Side-chain swaps in a nanobody against cytochrome c

The target is a class I cytochrome c from Pseudomonadota: MKLQFLLLACTVASPLALAAPPPVDPAMLELADKSRCLTCHDVDETVRGPAWRDVAKRYRGKPEVEEVLVAKVYEGGGGVWGNDYMSANKRAGIDNIRILVRWILSLP

The starting nanobody, numbered sequentially like the target, is: QLQLVESGGGLVQAGGSLRLSCTASGSTDDMGWFRQGPGKEREFVAVISWSGGYTYYVDSVKGRFTISRDNAKNTLYLQMNSLKSEDTAVYYCAAIRDGGPEFAYWGKGTRVTVSS

Predicted complex (target, then binder):
Amino acid sequence: MKLQFLLLACTVASPLALAAPPPVDPAMLELADKSRCLTCHDVDETVRGPAWRDVAKRYRGKPEVEEVLVAKVYEGGGGVWGNDYMSANKRAGIDNIRILVRWILSLP
Amino acid sequence: QLQLVESGGGLVQAGGSLRLSCTASGSTDDMGWFRQGPGKEREFVAVISWSGGYTYYVDSVKGRFTISRDNAKNTLYLQMNSLKSEDTAVYYCAAIRDGGPEFAYWGKGTRVTVSS
Repeated sequence: MKLQFLLLACTVASPLALAAPPPVDPAMLELADKSRCLTCHDVDETVRGPAWRDVAKRYRGKPEVEEVLVAKVYEGGGGVWGNDYMSANKRAGIDNIRILVRWILSLP
Repeated sequence: QLQLVESGGGLVQAGGSLRLSCTASGSTDDMGWFRQGPGKEREFVAVISWSGGYTYYVDSVKGRFTISRDNAKNTLYLQMNSLKSEDTAVYYCAAIRDGGPEFAYWGKGTRVTVSS
């Protein structure tokens, strides 16, 4: 009786308190993969570069940041996320880079 | 620390041109121009990467404004052509120095007034 009540309380809290991350757009993941971003980045976890949900949390609502991030992806850079250097990614092209940066900054 | 000083603002007729300058007291990463019109929030205008290889403009100024920089002089420029009354604002120079994507250094601004 009491043990089953505790399990029900945990079940109710789980869906509300620890909601699963929203699904990630597969087309954007494919674009990121083709652009060679996923060697160093992941949506949910830090690899060599920051997790993209952490980038979104830090910078959402700052449209000037979007264009600085596009510049840094295009030309490469290091900075606030640690000592690792992100190599230039000119091959992806500015338009694809902007699409990816806008998508990343929209992540919940 | 890093100081940014804008110059070149003034009164100009609609359709006219102005060139703004911003001298930094030292080297910078990416730089940008922002503006604040009467009763409005500060808005982004343009950005240029540290190398000059990437530029971006908001749609309202695209084709009329040109951002450029001279790193030997630590100077940022904004060439403003075909000015409109909507361009009336205080224009601010801004810079990044630590490699992060946020503009941490700001000038005091230079006023641009476009009369119709």

All structures and binding effects here are computed, and only experiments could confirm them.

Problem: With tyrosine in place of Asp30, glycine in place of Asp98 and leucine in place of Glu102, is the nanobody a stronger or weaker binder?

Solution: Much weaker, by prediction. Binder Glu102 originally forms a salt bridge with target Lys62, which leucine cannot do, while both aspartates only graze the target. The candidate has no reliable modelled placement, so the cause is uncertain.

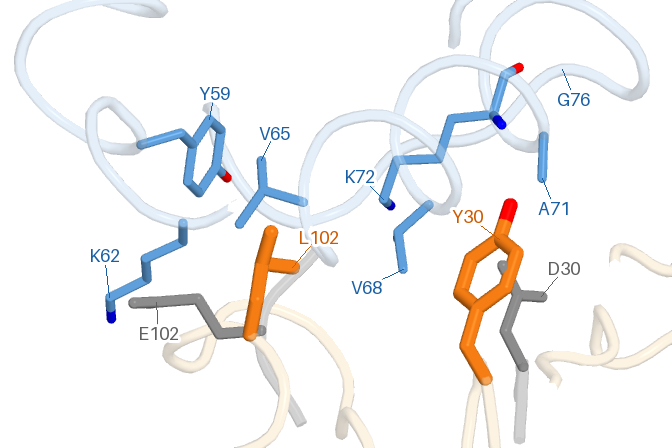
Leucine in place of Glu102 and tyrosine in place of Asp30 (old side chains gray, new orange), with target Tyr59, Lys62 and Val68 in blue. Dashes in these pictures mark polar contacts in a single prediction; the description keeps to bonds found in a majority of the models.

Problem: How do aspartate in place of Gly53, Gly100 and Glu102, and tyrosine in place of Gly99, alter recognition of the target?

Solution: Predicted recognition worsens sharply, and no convincing complex emerges. Binder Gly53 originally makes a backbone hydrogen bond to target Glu75, so an aspartate there may be repelled. Replacing glycines could also strain the loops.

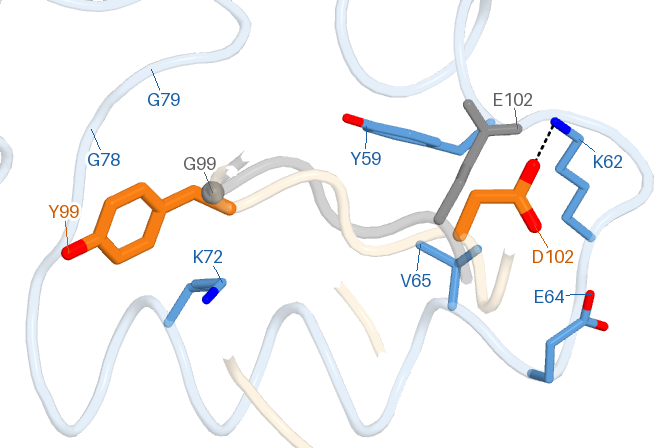
Aspartate in place of Glu102 and tyrosine in place of Gly99, with target Lys62, Lys72 and Gly79.

Problem: Do valine in place of Trp50, asparagine in place of Tyr54, methionine in place of Ile96 and aspartate in place of Glu102 reduce affinity?

Solution: Yes, predicted affinity falls steeply, and the candidate cannot be placed reliably. Binder Tyr54 lies against target Val70, Ala71 and Ile94, a nonpolar patch that small, polar asparagine probably covers poorly.

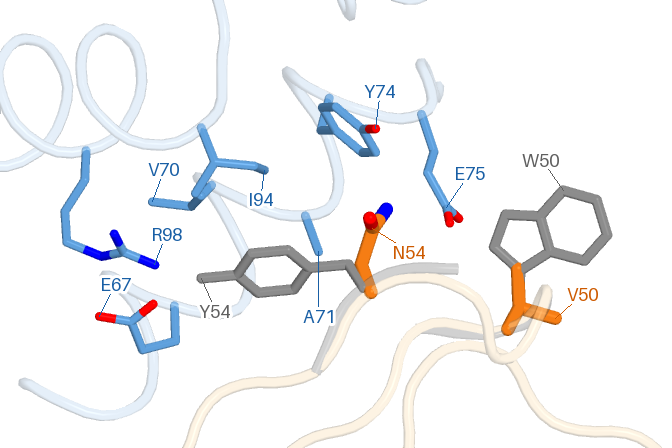
Asparagine in place of Tyr54 and valine in place of Trp50, laid onto the earlier pose, with target Val70, Glu75 and Ile94.

Problem: What's the verdict on phenylalanine in place of Tyr54, asparagine in place of Ile96 and glutamate in place of Gly99?

Solution: Unfavourable, with far weaker predicted binding and no dependable structure. The binder gives up Tyr54's hydrogen bonds to target Glu67 and Arg98, and Ile96's nonpolar contact with target Val68. No single swap can be blamed.

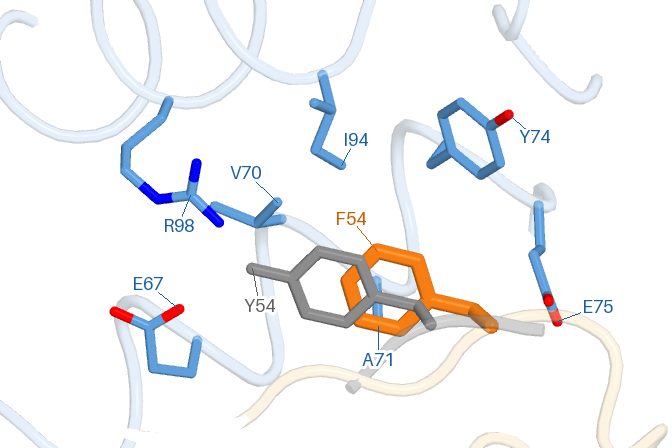
Phenylalanine in place of Tyr54, with target Glu67, Ile94 and Arg98.

Problem: Are tyrosine in place of Asp30, phenylalanine in place of Tyr54, threonine in place of Tyr56 and tryptophan in place of Phe103 harmful or helpful?

Solution: Helpful, the prediction suggests, and this becomes the running best. Binder Tyr30 rests on target Val68 and Ala71, which aspartate hardly reached. Phe54 loses the hydroxyl's hydrogen bonds but keeps the nonpolar patch and adds target Tyr74 and Glu75. Thr56 trades tyrosine's packing for a hydrogen bond to target Glu67, and Trp103 adds one to the backbone of target Glu64. Together these seem to outweigh losses that include binder Asp29's salt bridge to target Lys72.

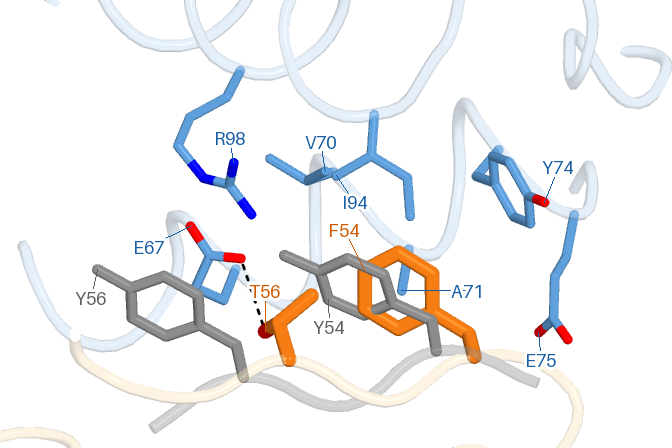
Phenylalanine in place of Tyr54 and threonine in place of Tyr56, with target Glu67, Tyr74 and Ile94.

Problem: Is a candidate with isoleucine in place of Thr55, glycine in place of Asp98, proline in place of Gly99 and glutamate in place of Gly100 stronger or weaker than the running best?

Solution: Stronger, as computed, and the swaps carry forward. Where glycine only brushed the surface, binder Glu100 forms a salt bridge with target Arg58, hydrogen-bonds to Tyr59 and touches Val80. Binder Pro99 keeps a backbone hydrogen bond to target Lys72, meets Gly79 and may stiffen its own loop. Binder positions 55 and 98 make no lasting contact before or after.

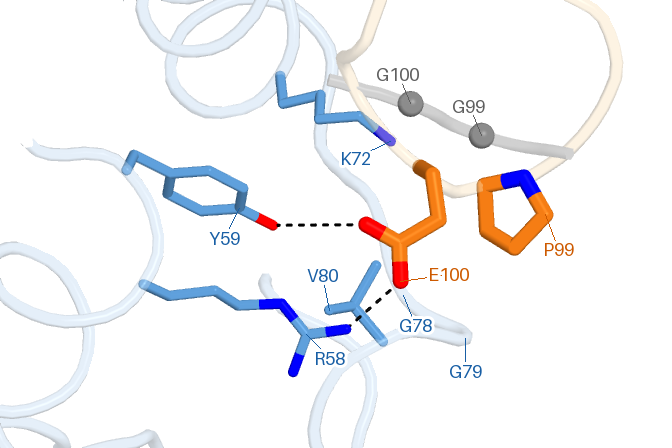
Proline in place of Gly99 and glutamate in place of Gly100, with target Arg58, Tyr59 and Lys72.

Problem: How do phenylalanine in place of Tyr30, lysine in place of Ser49, tryptophan in place of Phe54 and leucine in place of Pro101 alter recognition?

Solution: Modelled recognition worsens greatly, leaving no trustworthy arrangement. Binder Ser49 hydrogen-bonds to target Glu75, and Pro101 nestles among target Tyr59, Val65, Val68 and Leu69. Bulkier replacements may not fit.

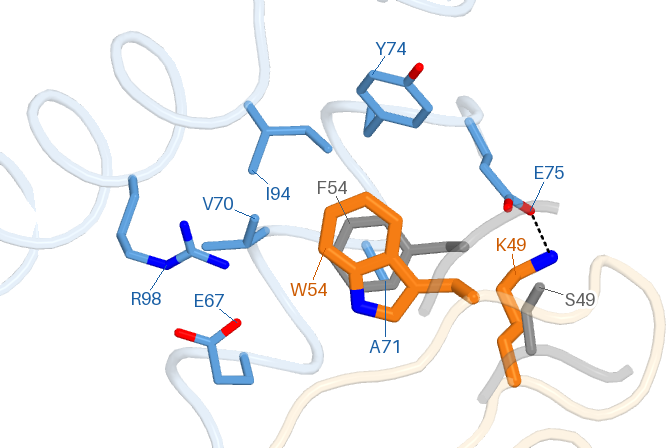
Tryptophan in place of Phe54 and lysine in place of Ser49, with target Tyr74 and Glu75.

Problem: Do isoleucine in place of Val47, tyrosine in place of Gly53 and Phe54, and leucine in place of Trp103 reduce affinity?

Solution: Yes, expected affinity drops heavily. Binder Ile47 gains packing on target Val68, but Leu103 cannot hydrogen-bond to target Glu64 as tryptophan does. Binder Tyr53 finds no steady partner, Tyr54 slips off target Val70, and Ser49 loses target Glu75. The missing hydrogen bonds plausibly contribute.

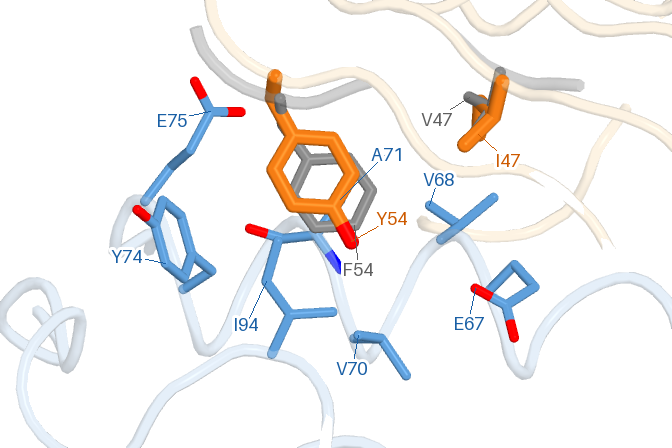
Tyrosine in place of Phe54 and isoleucine in place of Val47, with target Val68, Val70 and Glu75.

Problem: What's the verdict on tyrosine in place of Thr56, aspartate in place of Pro99 and Glu100, and isoleucine in place of Glu102?

Solution: Unfavourable, with much weaker computed binding. The aspartates preserve their predecessors' polar contacts, but Asp100 no longer reaches target Val80. Binder Tyr56 lacks the hydrogen bond to target Glu67, and Ile102 forfeits the salt bridge to target Lys62 with little packing in return.

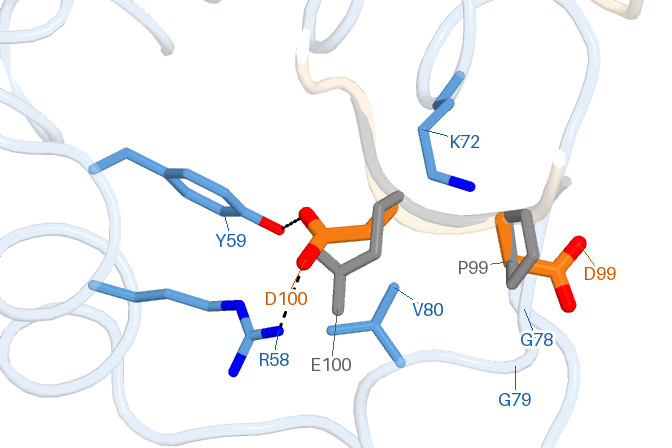
Aspartate in place of Pro99 and Glu100, with target Arg58, Lys72 and Val80.

Problem: Are valine in place of Ile96, phenylalanine in place of Glu102 and glycine in place of Ala104 harmful or helpful?

Solution: Helpful, by prediction, giving a new running best. Binder Phe102 spreads over target Tyr59, Lys62 and Val65, which may more than repay the lost salt bridge. Val96 draws back from target Val68, and binder position 104 still has no steady contact.

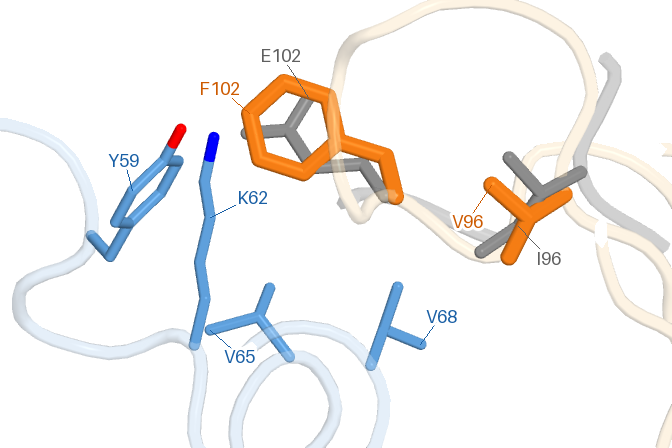
Phenylalanine in place of Glu102 and valine in place of Ile96, with target Tyr59, Lys62, Val65 and Val68.

Problem: Is a candidate with alanine in place of Thr28, tyrosine in place of Thr56, aspartate in place of Glu100 and leucine in place of Phe102 stronger or weaker than the running best?

Solution: Far weaker, as modelled. Binder position 56 exchanges a hydrogen bond to target Glu67 for one to Arg98. Asp100 again misses target Val80, and Leu102 retains only target Tyr59, suggesting that reach matters in this loop. Binder position 28 has no stable contact either way.

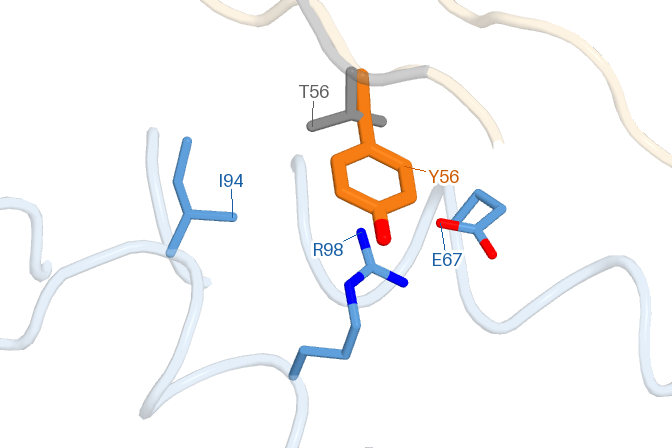
Tyrosine in place of Thr56, with target Glu67, Ile94 and Arg98.

Problem: How do histidine in place of Pro99 and glutamine in place of Glu100 and Pro101 alter recognition?

Solution: Predicted recognition worsens severely, with no credible placement. Glutamine lacks the charge that pairs binder Glu100 with target Arg58, and removing both prolines probably costs rigidity and nonpolar packing.

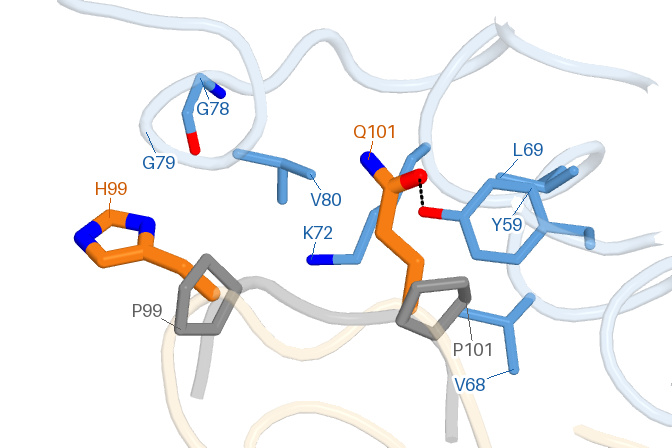
Glutamine in place of Pro101 and histidine in place of Pro99, with target Tyr59, Leu69 and Lys72.

Problem: Do valine in place of Tyr30, asparagine in place of Phe54, tyrosine in place of Pro101 and glutamate in place of Phe102 reduce affinity?

Solution: Yes, they reduce computed affinity, and the binder shifts. Its Tyr101 sits on target Ala71, Lys72 and Glu75, away from proline's niche, while its Asn54 leaves the nonpolar patch for target Glu67 and Arg98. Binder Glu102 now pairs with target Arg58, but Ser49 and Ser51 lose their hydrogen bonds to target Glu75.

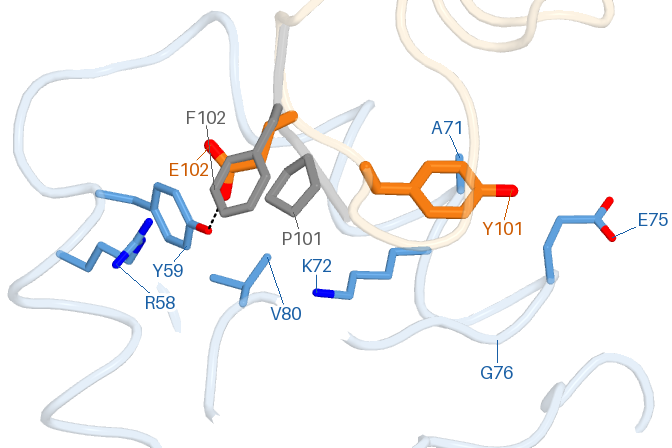
Tyrosine in place of Pro101 and glutamate in place of Phe102, the old binder laid onto the new pose, with target Arg58, Lys72 and Glu75.

Problem: What's the verdict on tyrosine in place of Phe54 and Pro101, tryptophan in place of Phe102 and phenylalanine in place of Trp103?

Solution: Very unfavourable for predicted binding, and the complex is left uncertain. Tyrosine may be too large for binder Pro101's niche, and Phe103 lacks the ring NH suited to bonding with target Glu64's backbone.

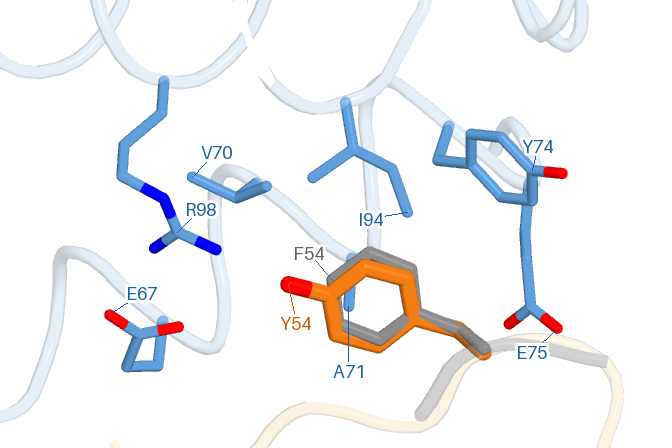
Tyrosine in place of Phe54, with target Val70, Tyr74 and Ile94.

Problem: Are phenylalanine in place of Val96 and Glu100, and tyrosine in place of Pro101 and Trp103, harmful or helpful?

Solution: Very harmful, the prediction suggests, with no clear binding geometry. Binder Phe100 cannot form a salt bridge with target Arg58, and the added rings may crowd the helix around target Val68.

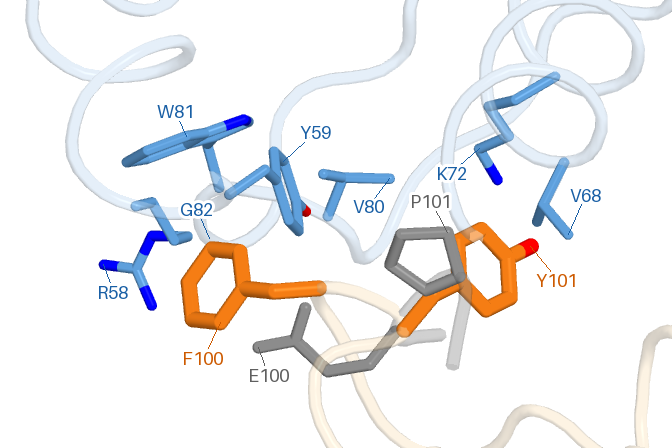
Tyrosine in place of Pro101 and phenylalanine in place of Glu100, with target Arg58, Tyr59 and Val68.

Problem: Is a candidate with serine in place of Tyr30, aspartate in place of Pro99, tryptophan in place of Glu100 and asparagine in place of Phe102 stronger or weaker than the running best?

Solution: Much weaker, as computed. Binder Ser30 and Asp99 lose steady contact. Trp100 finds packing around target Val68 and Leu69 but abandons Arg58 and Tyr59, while binder Asn102 replaces broad ring contact with a hydrogen bond to target Lys62.

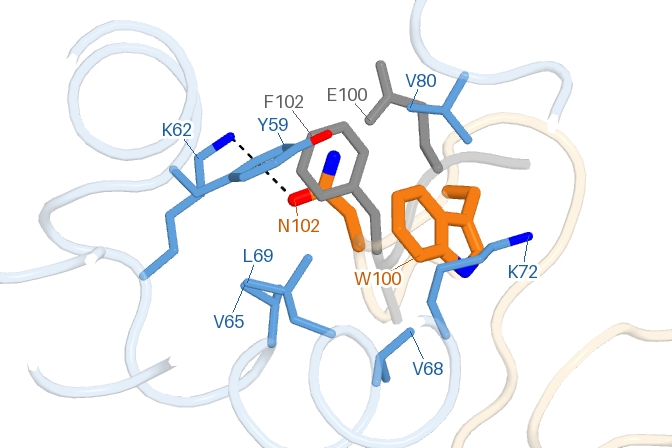
Tryptophan in place of Glu100 and asparagine in place of Phe102, with target Tyr59, Lys62 and Leu69.

The best design overall combines the swaps of the fifth, sixth and tenth candidates: QLQLVESGGGLVQAGGSLRLSCTASGSTDYMGWFRQGPGKEREFVAVISWSGGFITYVDSVKGRFTISRDNAKNTLYLQMNSLKSEDTAVYYCAAVRGPEPFWGYWGKGTRVTVSS

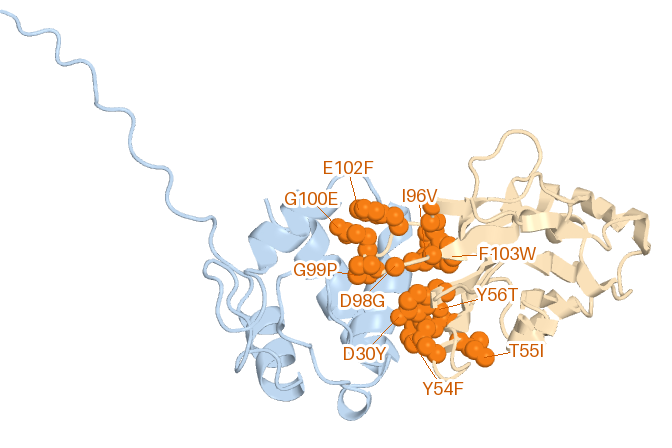
The whole final complex, target pale blue and binder pale orange, with side chains that differ from the start as orange spheres.

This design is predicted to bind far better than the start, with moderate confidence in its interface. Because the swaps come in groups, each position's preference is an inference.

The predictions favour rings along the target helix from Glu64 to Glu75: binder Tyr30, Phe54, Phe102 and Trp103, with compact Pro101 tucked beside target Tyr59 and Leu69. They also favour polar anchors on the binder: Ser49 and Ser51 for target Glu75, Thr56 for target Glu67, the Pro99 backbone for target Lys72, and Glu100, acidic enough for target Arg58 and long enough for Val80. They disfavour candidates that enlarge binder position 101, shorten or neutralise Glu100, restore tyrosine at 54 or 56, or trade the aromatic rings for smaller side chains.